Student: The target is a putative quinol monooxygenase from Simiduia: MSATRINRFVAKAGQADALKLFLTELIPYITASPGCESCELLQQESQKTEFFIVEKWHDKAAHQASVAGFPKDKIQSAMALLAEAPQGNYYQRC

The starting antibody Fv, numbered sequentially along each chain, is: VH: QVQLVQSGAEVKKPGSSVKVSCKASGYDDEINYDNWVRQAPGQGLEWMGEIFPDNGETYYNEKFKAKATITADKSTSTAYMELSSLRSEDTAVYYCARDPLLTLSAPFYWGQGTTVTVSS VL: DIQMTQSPSSLSASVGDRVTITCRASQDIQVVLNWYQQKPGKAPKLLIYYATFLKSGVPSRFSGSGSGTDFTFTISSLQPEDIATYFCQQTNYYPYTFGGGTKVEIK

Structure prediction before any mutation:
Amino acid sequence: MSATRINRFVAKAGQADALKLFLTELIPYITASPGCESCELLQQESQKTEFFIVEKWHDKAAHQASVAGFPKDKIQSAMALLAEAPQGNYYQRC
Amino acid sequence: QVQLVQSGAEVKKPGSSVKVSCKASGYDDEINYDNWVRQAPGQGLEWMGEIFPDNGETYYNEKFKAKATITADKSTSTAYMELSSLRSEDTAVYYCARDPLLTLSAPFYWGQGTTVTVSS
Amino acid sequence: DIQMTQSPSSLSASVGDRVTITCRASQDIQVVLNWYQQKPGKAPKLLIYYATFLKSGVPSRFSGSGSGTDFTFTISSLQPEDIATYFCQQTNYYPYTFGGGTKVEIK
């Protein structure tokens, strides 16, 4: 069953550009992952520290395999840029 | 909500072995690491190792590498830790703990602990 | 292995007091540090991860700060139910290592 994953990220004050750079670098990895159908990075128009990544996947397992394959050390380093823990959920098309 | 339920307390003789189980229940769509942590009586916490159940990849604290064997059965959502050649200093409470998302590097869920007593 | 030096080893405080516990890592662990509460006979309970992120359901009187090698855990107003031993843990490098713990009591 197809799956939409939506993840929210909020940068610390002064870290929006650094977070944007990291998330932009992440997009090619996600797009190239087996089962990825689409991936978009969005920045909130007024709150420049707020970002979303909207991902369409063939199924949840494809998304989970992509997450498992990403270097853990890069994720750990990126957490220093965040004001809040990242938030993510699965959604289904209505 | 994930709950971790461990096997019951064990009383063992020196030289024997014990296998502790940790069964996860509840809905969990995320990729997980299962961790094992030991606490000797009246002492602090020691990380023993972790396993990624999806592929069986295991990382050990060198202190415990010859003592412990960590395994998992993804189909039953159960992690295992076997302690071999038991000695009195292996008397401790052994916890399993689950990191619900690989990238968090933090075990959100803890089992109730399994007391292993090794007495001569 | 990364040594986690936690201080103090024990403390007594009154209800309503601000309580501060520190952890020092023997080398830079970025922000990859967890704080746990453990009550006697119970499993540890995660309160804070990545030095500052409060786990959902944890009271807002608990907070964490720090990066690199020096980290602080704070209870802004100590409550009777906060009697416990508190542990820090780094998970930046294998093997993961815990601090020695801080026993918090009400005087």
């Amino acid at each position: 069953m197809s799956a939409t994953r939506i993840n929210r990220f909020v940068a610390k004050a002064g870290q929006a550009d650094a977070l944007k750079l990291f998330l932009t670098e992440l997009i090619p990895y996600i797009t190239a992952s087996p089962g990825c159908e689409s991936c978009e990075l969005l920045q909130q128009e007024s709150q420049k520290t707020e970002f979303f990544i909207v991902e369409k996947w063939h199924d949840k397992a494809a998304h989970q395999a992509s997450v498992a394959g990403f270097p853990k050390d890069k994720i750990q380093s990126a957490m220093a840029l965040l004001a809040e823990a990242p938030q993510g959920n699965y959604y289904q098309r209505c | 909500q994930v709950q971790l339920v461990q096997s019951g307390a064990e009383v063992k003789k020196p030289g024997s072995s014990v296998k502790v189980s940790c069964k996860a229940s509840g809905y969990d769509d995320e990729i997980n690491y299962d961790n094992w942590v030991r606490q000797a009586p009246g002492q602090g916490l020691e990380w023993m190792g972790e396993i990624f159940p999806d592929n069986g990849e295991t990382y050990y604290n060198e202190k415990f590498k010859a003592k412990a064997t960590i395994t998992a059965d993804k189909s039953t959502s159960t992690a295992y830790m076997e302690l071999s050649s038991l000695r009195s200093e292996d008397t401790a409470v052994y916890y399993c703990a689950r990191d619900p998302l690989l990238t968090l590097s933090a075990p959100f869920y803890w089992g109730q602990g399994t007391t292993v007593t090794v007495s001569s | 292995d990364i040594q986690m030096t936690q201080s103090p080893s024990s403390l007594s405080a009154s209800v309503g007091d601000r309580v501060t516990i520190t952890c020092r890592a023997s080398q830079d662990i970025q922000v990859v540090l967890n704080w746990y509460q453990q009550k006697p006979g119970k499993a540890p309970k995660l309160l804070i991860y990545y030095a500052t992120f409060l786990k959902s359901g944890v009271p807002s009187r608990f907070s964490g700060s720090g990066s690199g090698t020096d980290f602080t855990f704070t209870i802004s107003s100590l409550q009777p139910e906060d009697i416990a031993t508190y542990f820090c843990q780094q998970t930046n490098y294998y093997p993961y290592t815990f601090g020695g713990g801080t026993k918090v009591e009400i005087k």

Tutor: All structures and binding effects here come from computation rather than measurement.

Student: What does heavy D99E do? This CDR-H3 aspartate has no steady target contact.

Tutor: Computed binding goes up, and this becomes the working design. The glutamate just reaches target K72, so its extra length probably brings the negative charge nearer the lysine.

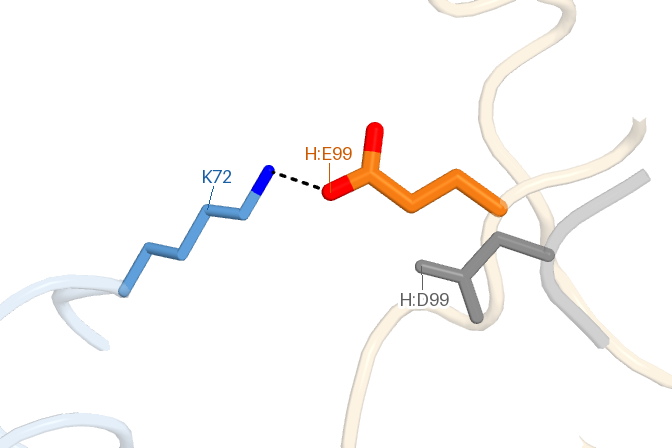
Heavy D99E beside target K72, with the old side chain gray, the new one orange and the target blue. Here and below, any dashes link polar atoms that lie close in one sampled model; the text follows the consensus of the predictions, so the two can differ.

Student: Light Y50, in CDR-L2, rests against target Q76 and M79. What about Y50R?

Tutor: Computed binding drops sharply. The complex cannot be placed reliably, but arginine may be a poor replacement for the ring's flat packing surface.

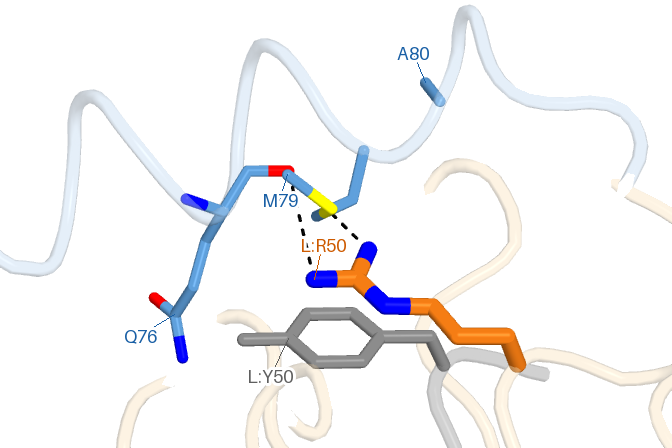
Light Y50R with target Q76, M79 and A80.

Student: Nearby, light F53 lies against target E84 and A85. And F53W?

Tutor: Computed binding goes down, so phenylalanine stays. Tryptophan adds target M79, L82 and P86, and heavy E50 gains a salt bridge to target K72. These added contacts don't explain the loss.

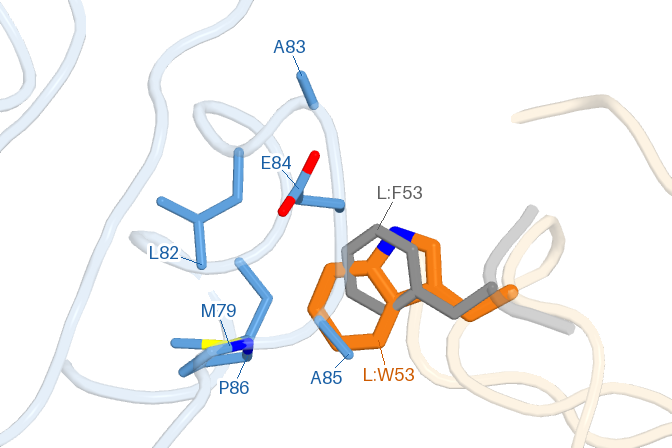
Light F53W with target M79 and L82 through P86.

Student: Heavy Y33, in CDR-H1, makes no lasting contact. Does Y33F matter?

Tutor: Computed binding holds about level, and the substitution isn't kept. Phenylalanine is equally unengaged, suggesting the hydroxyl matters little. Elsewhere, heavy D29 gains a salt bridge to target K60.

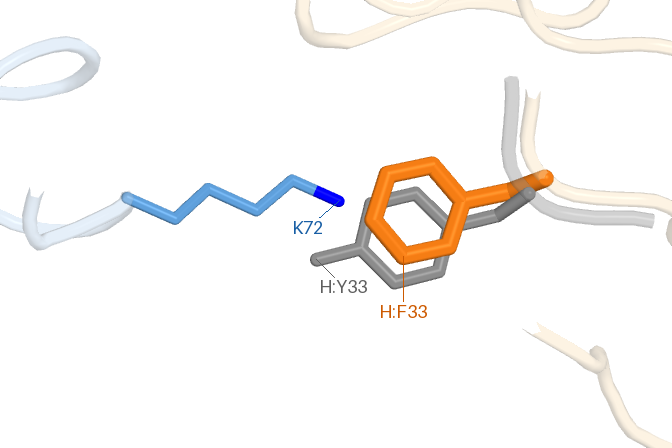
Heavy Y33F with target K72.

Student: How about heavy L104S with light Y50N? The CDR-H3 leucine has no stable contact, while the tyrosine meets target Q76 and M79.

Tutor: This variant sends computed binding far down and gives no dependable structure. Losing the tyrosine ring is a plausible cause, though the substitutions aren't separated.

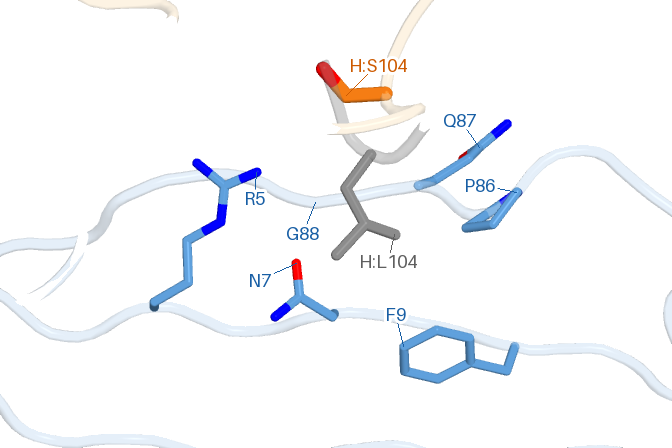
Heavy L104S with target R5, N7, F9 and P86.

Student: Heavy L102 sits against target V67, and light Y94, in CDR-L3, grazes target K72. What of heavy L102K with light Y94P?

Tutor: Computed binding falls. Neither new residue holds a contact, and light Y96 loses its hydrogen bond to target K72. Lysine may suit the nonpolar valine poorly, or proline may reshape its loop.

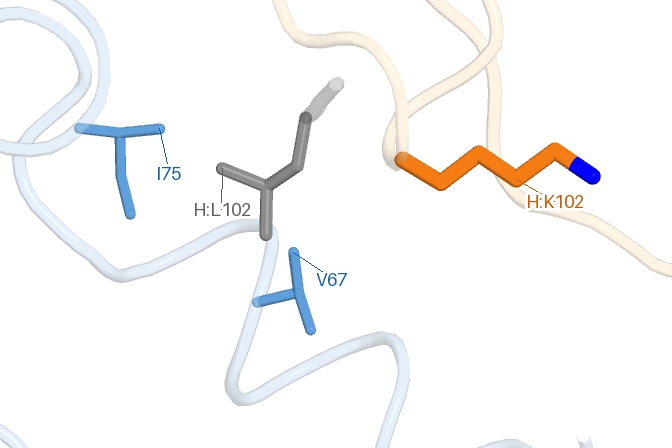
Heavy L102K with target V67 and I75.

Student: And heavy D29S with heavy L102Y? The CDR-H1 aspartate brushes target K60 and Q64, and the leucine meets target V67.

Tutor: Computed binding goes down, leaving the working design unchanged. Serine brushes only target Q64, and tyrosine finds no steady partner. Leucine may fit best here, but either substitution could be responsible.

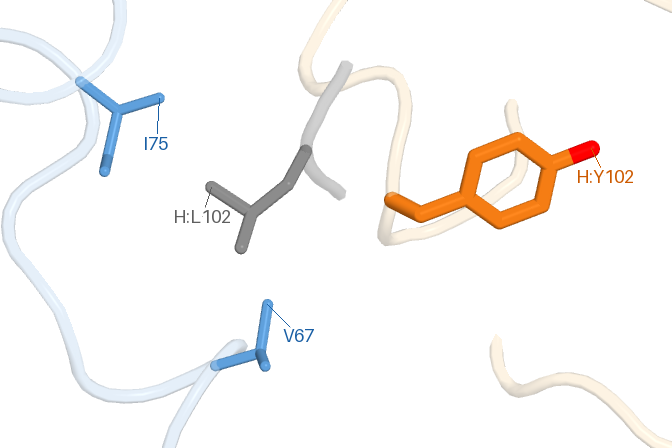
Heavy L102Y with target V67 and I75.

Student: What about heavy L104F with light Y94F? That leucine lacks a steady contact, and the tyrosine skims target K72.

Tutor: Computed binding rises, and both join the working design. Heavy F104 nestles against target V67, I75 and M79, light F94 has no steady contact, and heavy I31 gains a backbone hydrogen bond to target Q64. Covering that hydrophobic patch plausibly helps, though neither substitution is tested alone.

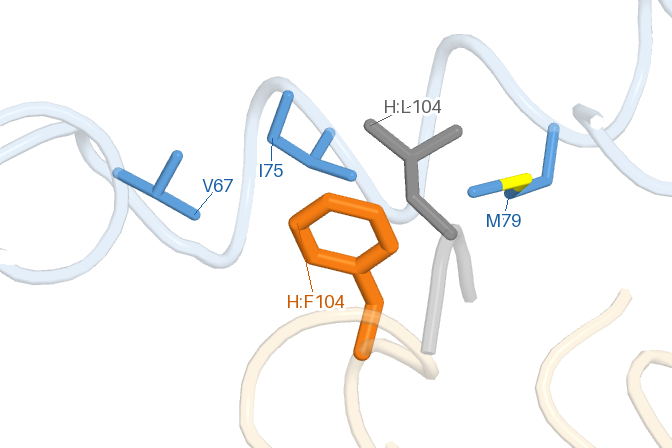
Heavy L104F with target V67, I75 and M79, the old binder overlaid on the new pose.

Student: Light Y96 now only grazes target K72. What does Y96M do?

Tutor: Computed binding hardly moves, and tyrosine stays. Methionine makes no lasting contact, so that glancing touch seems to contribute little here.

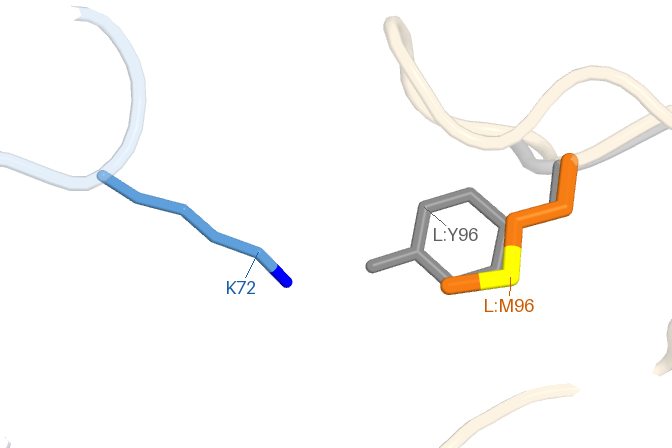
Light Y96M with target K72.

Student: Light V31, in CDR-L1, leans on target M79 and A80, while light N92 brushes target Q76. What about V31A with N92T?

Tutor: There is a large fall in computed binding, with no trustworthy pose. Alanine may be too small to cover that nonpolar surface, though threonine could also contribute.

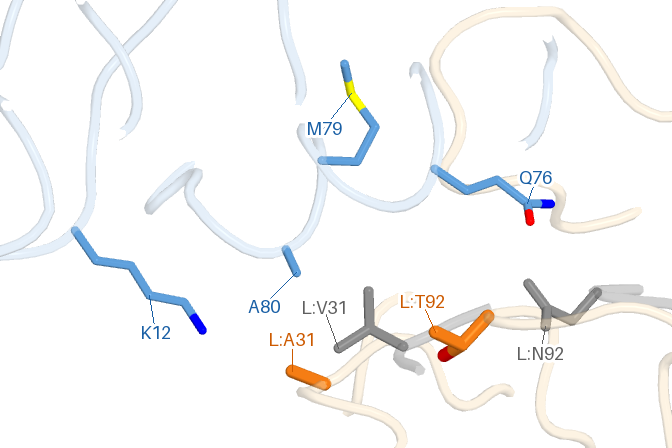
Light V31A and N92T with target K12, Q76, M79 and A80.

Student: Heavy F104 contacts target V67, I75 and M79. How does F104W fare?

Tutor: Computed binding is essentially unchanged, so phenylalanine remains. Tryptophan touches the same residues, suggesting the patch accepts a larger ring without rewarding it.

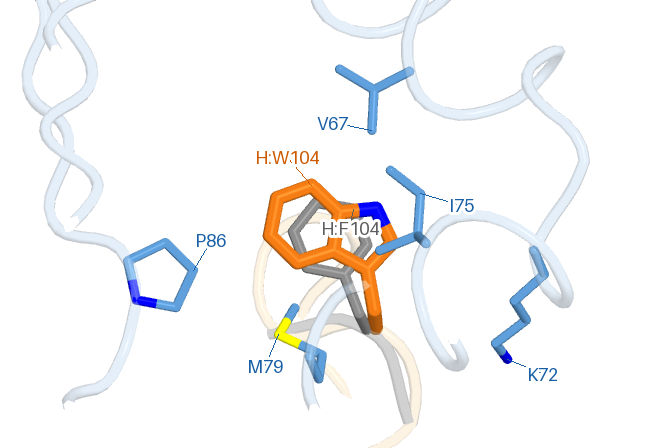
Heavy F104W with target V67, I75 and M79.

Student: Heavy S105 hydrogen-bonds to target K72, and light F53 meets target E84 and A85. What of heavy S105D with light F53Y?

Tutor: Computed binding goes down steeply. Aspartate holds no contact, despite a charge that might suit lysine. Tyrosine lies against target M79, E84 and A85 and hydrogen-bonds to the backbone of target M79 and L82. This variant alone can't apportion the loss.

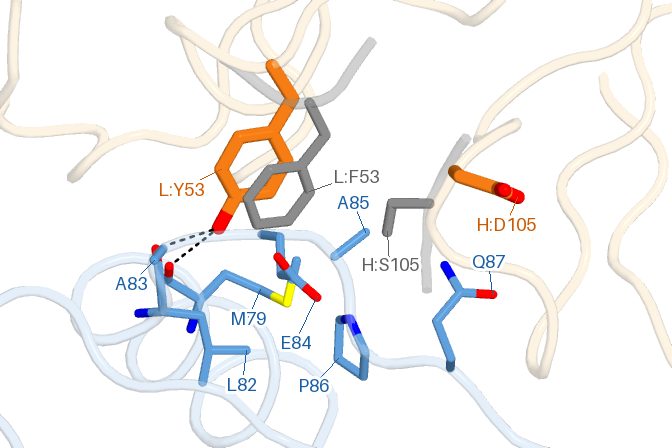
Light F53Y and heavy S105D with target M79 and L82 through Q87.

Student: Heavy E30, in CDR-H1, lightly touches target Q64. And E30L?

Tutor: Computed binding stays much the same, and glutamate is retained. Leucine makes the same faint contact, so charge here seems unimportant.

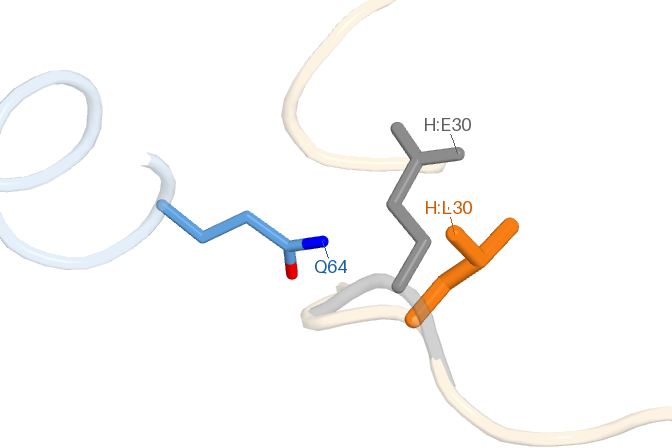
Heavy E30L with target Q64.

Student: What does light F53Y do alone, replacing the ring against target E84 and A85?

Tutor: It takes computed binding far down by itself. Tyrosine contacts target M79, L82, E84 and A85 and hydrogen-bonds to the M79 backbone. However, heavy I31 loses its backbone hydrogen bond to target Q64, and heavy L102 its packing against target H63. Perhaps anything larger than phenylalanine, tryptophan included, shifts how the antibody sits.

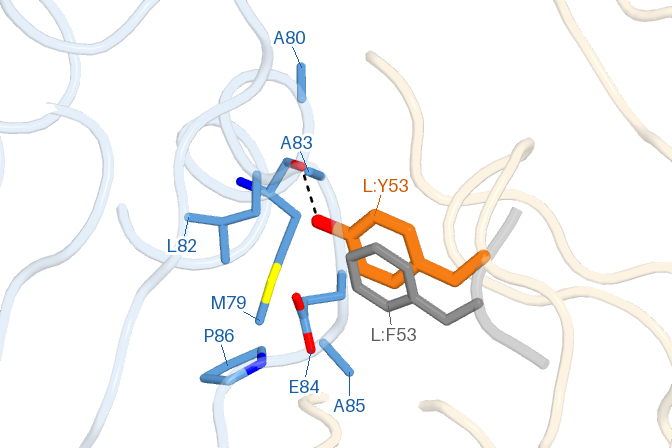
Light F53Y with target M79, A80 and L82 through P86.

Student: And light Y50S, where tyrosine lies on target Q76 and M79?

Tutor: Computed binding plunges, and no reliable arrangement emerges. As with arginine and asparagine, the likely problem is the missing aromatic ring.

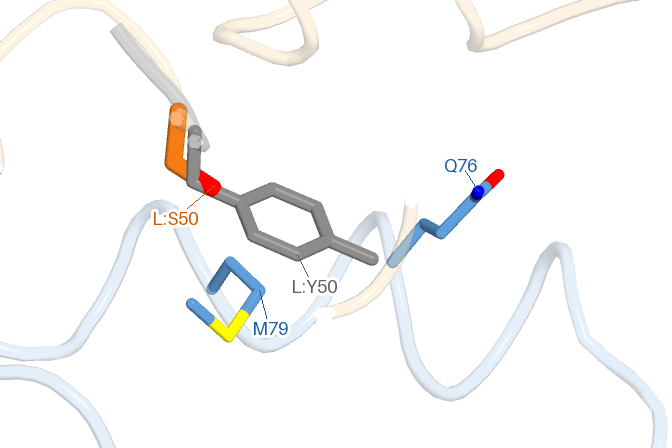
Light Y50S with target Q76 and M79.

Student: Heavy D54, in CDR-H2, has no steady target contact. What about D54Y?

Tutor: Computed binding goes up, and the substitution is kept. Tyrosine settles on target A65 and A68, whose small side chains probably leave room for a ring against the helix. Heavy F104 also gains contact with target P86, while heavy I31 loses its backbone hydrogen bond to target Q64.

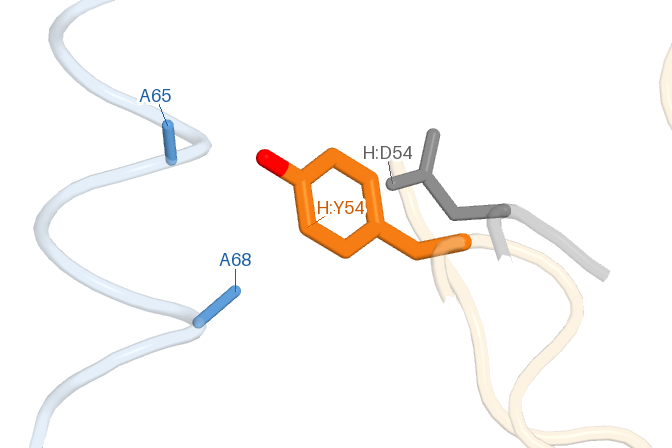
Heavy D54Y with target A65 and A68.

Student: Which design is best overall?

Tutor: The one carrying heavy D54Y, D99E and L104F with light Y94F. Its computed binding is far above the start's, and its interface is confidently predicted: VH: QVQLVQSGAEVKKPGSSVKVSCKASGYDDEINYDNWVRQAPGQGLEWMGEIFPYNGETYYNEKFKAKATITADKSTSTAYMELSSLRSEDTAVYYCAREPLLTFSAPFYWGQGTTVTVSS VL: DIQMTQSPSSLSASVGDRVTITCRASQDIQVVLNWYQQKPGKAPKLLIYYATFLKSGVPSRFSGSGSGTDFTFTISSLQPEDIATYFCQQTNYFPYTFGGGTKVEIK

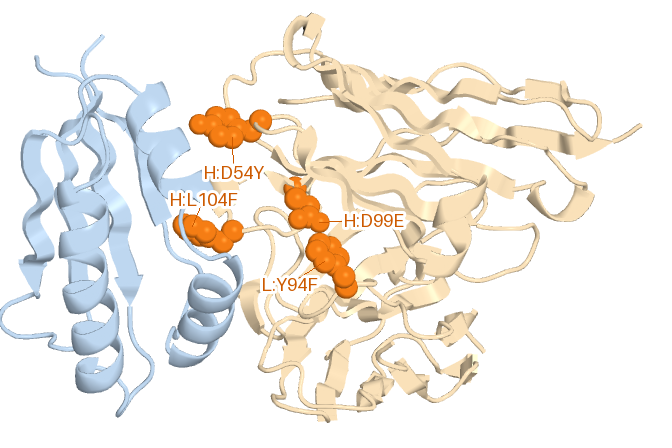
The final complex, with the target pale blue, the binder pale orange and side chains differing from the start as orange spheres.

Student: So what does this target want from a binder?

Tutor: The predictions favor aromatic and nonpolar side chains along its helices: heavy Y54 on target A65 and A68, phenylalanine or tryptophan at heavy 104 on target I75 and M79, and light Y50 on target Q76 and M79. Paired substitutions suggest, less firmly, keeping heavy L102 by target V67 and light V31 by target M79 and A80. Against the target loop at E84 and A85, they favor phenylalanine at light 53.

Among polar contacts, they favor glutamate at heavy 99, which forms a salt bridge with target K72 in the final model. Light Q30, the light T91 backbone and light Y96 hydrogen-bond to target S77, Q76 and K72, respectively. Heavy 30, heavy 33 and light 96 tolerate the substitutions tried.

The predictions argue against removing the ring at light 50 or enlarging the one at light 53, even when the larger side chain makes more contacts.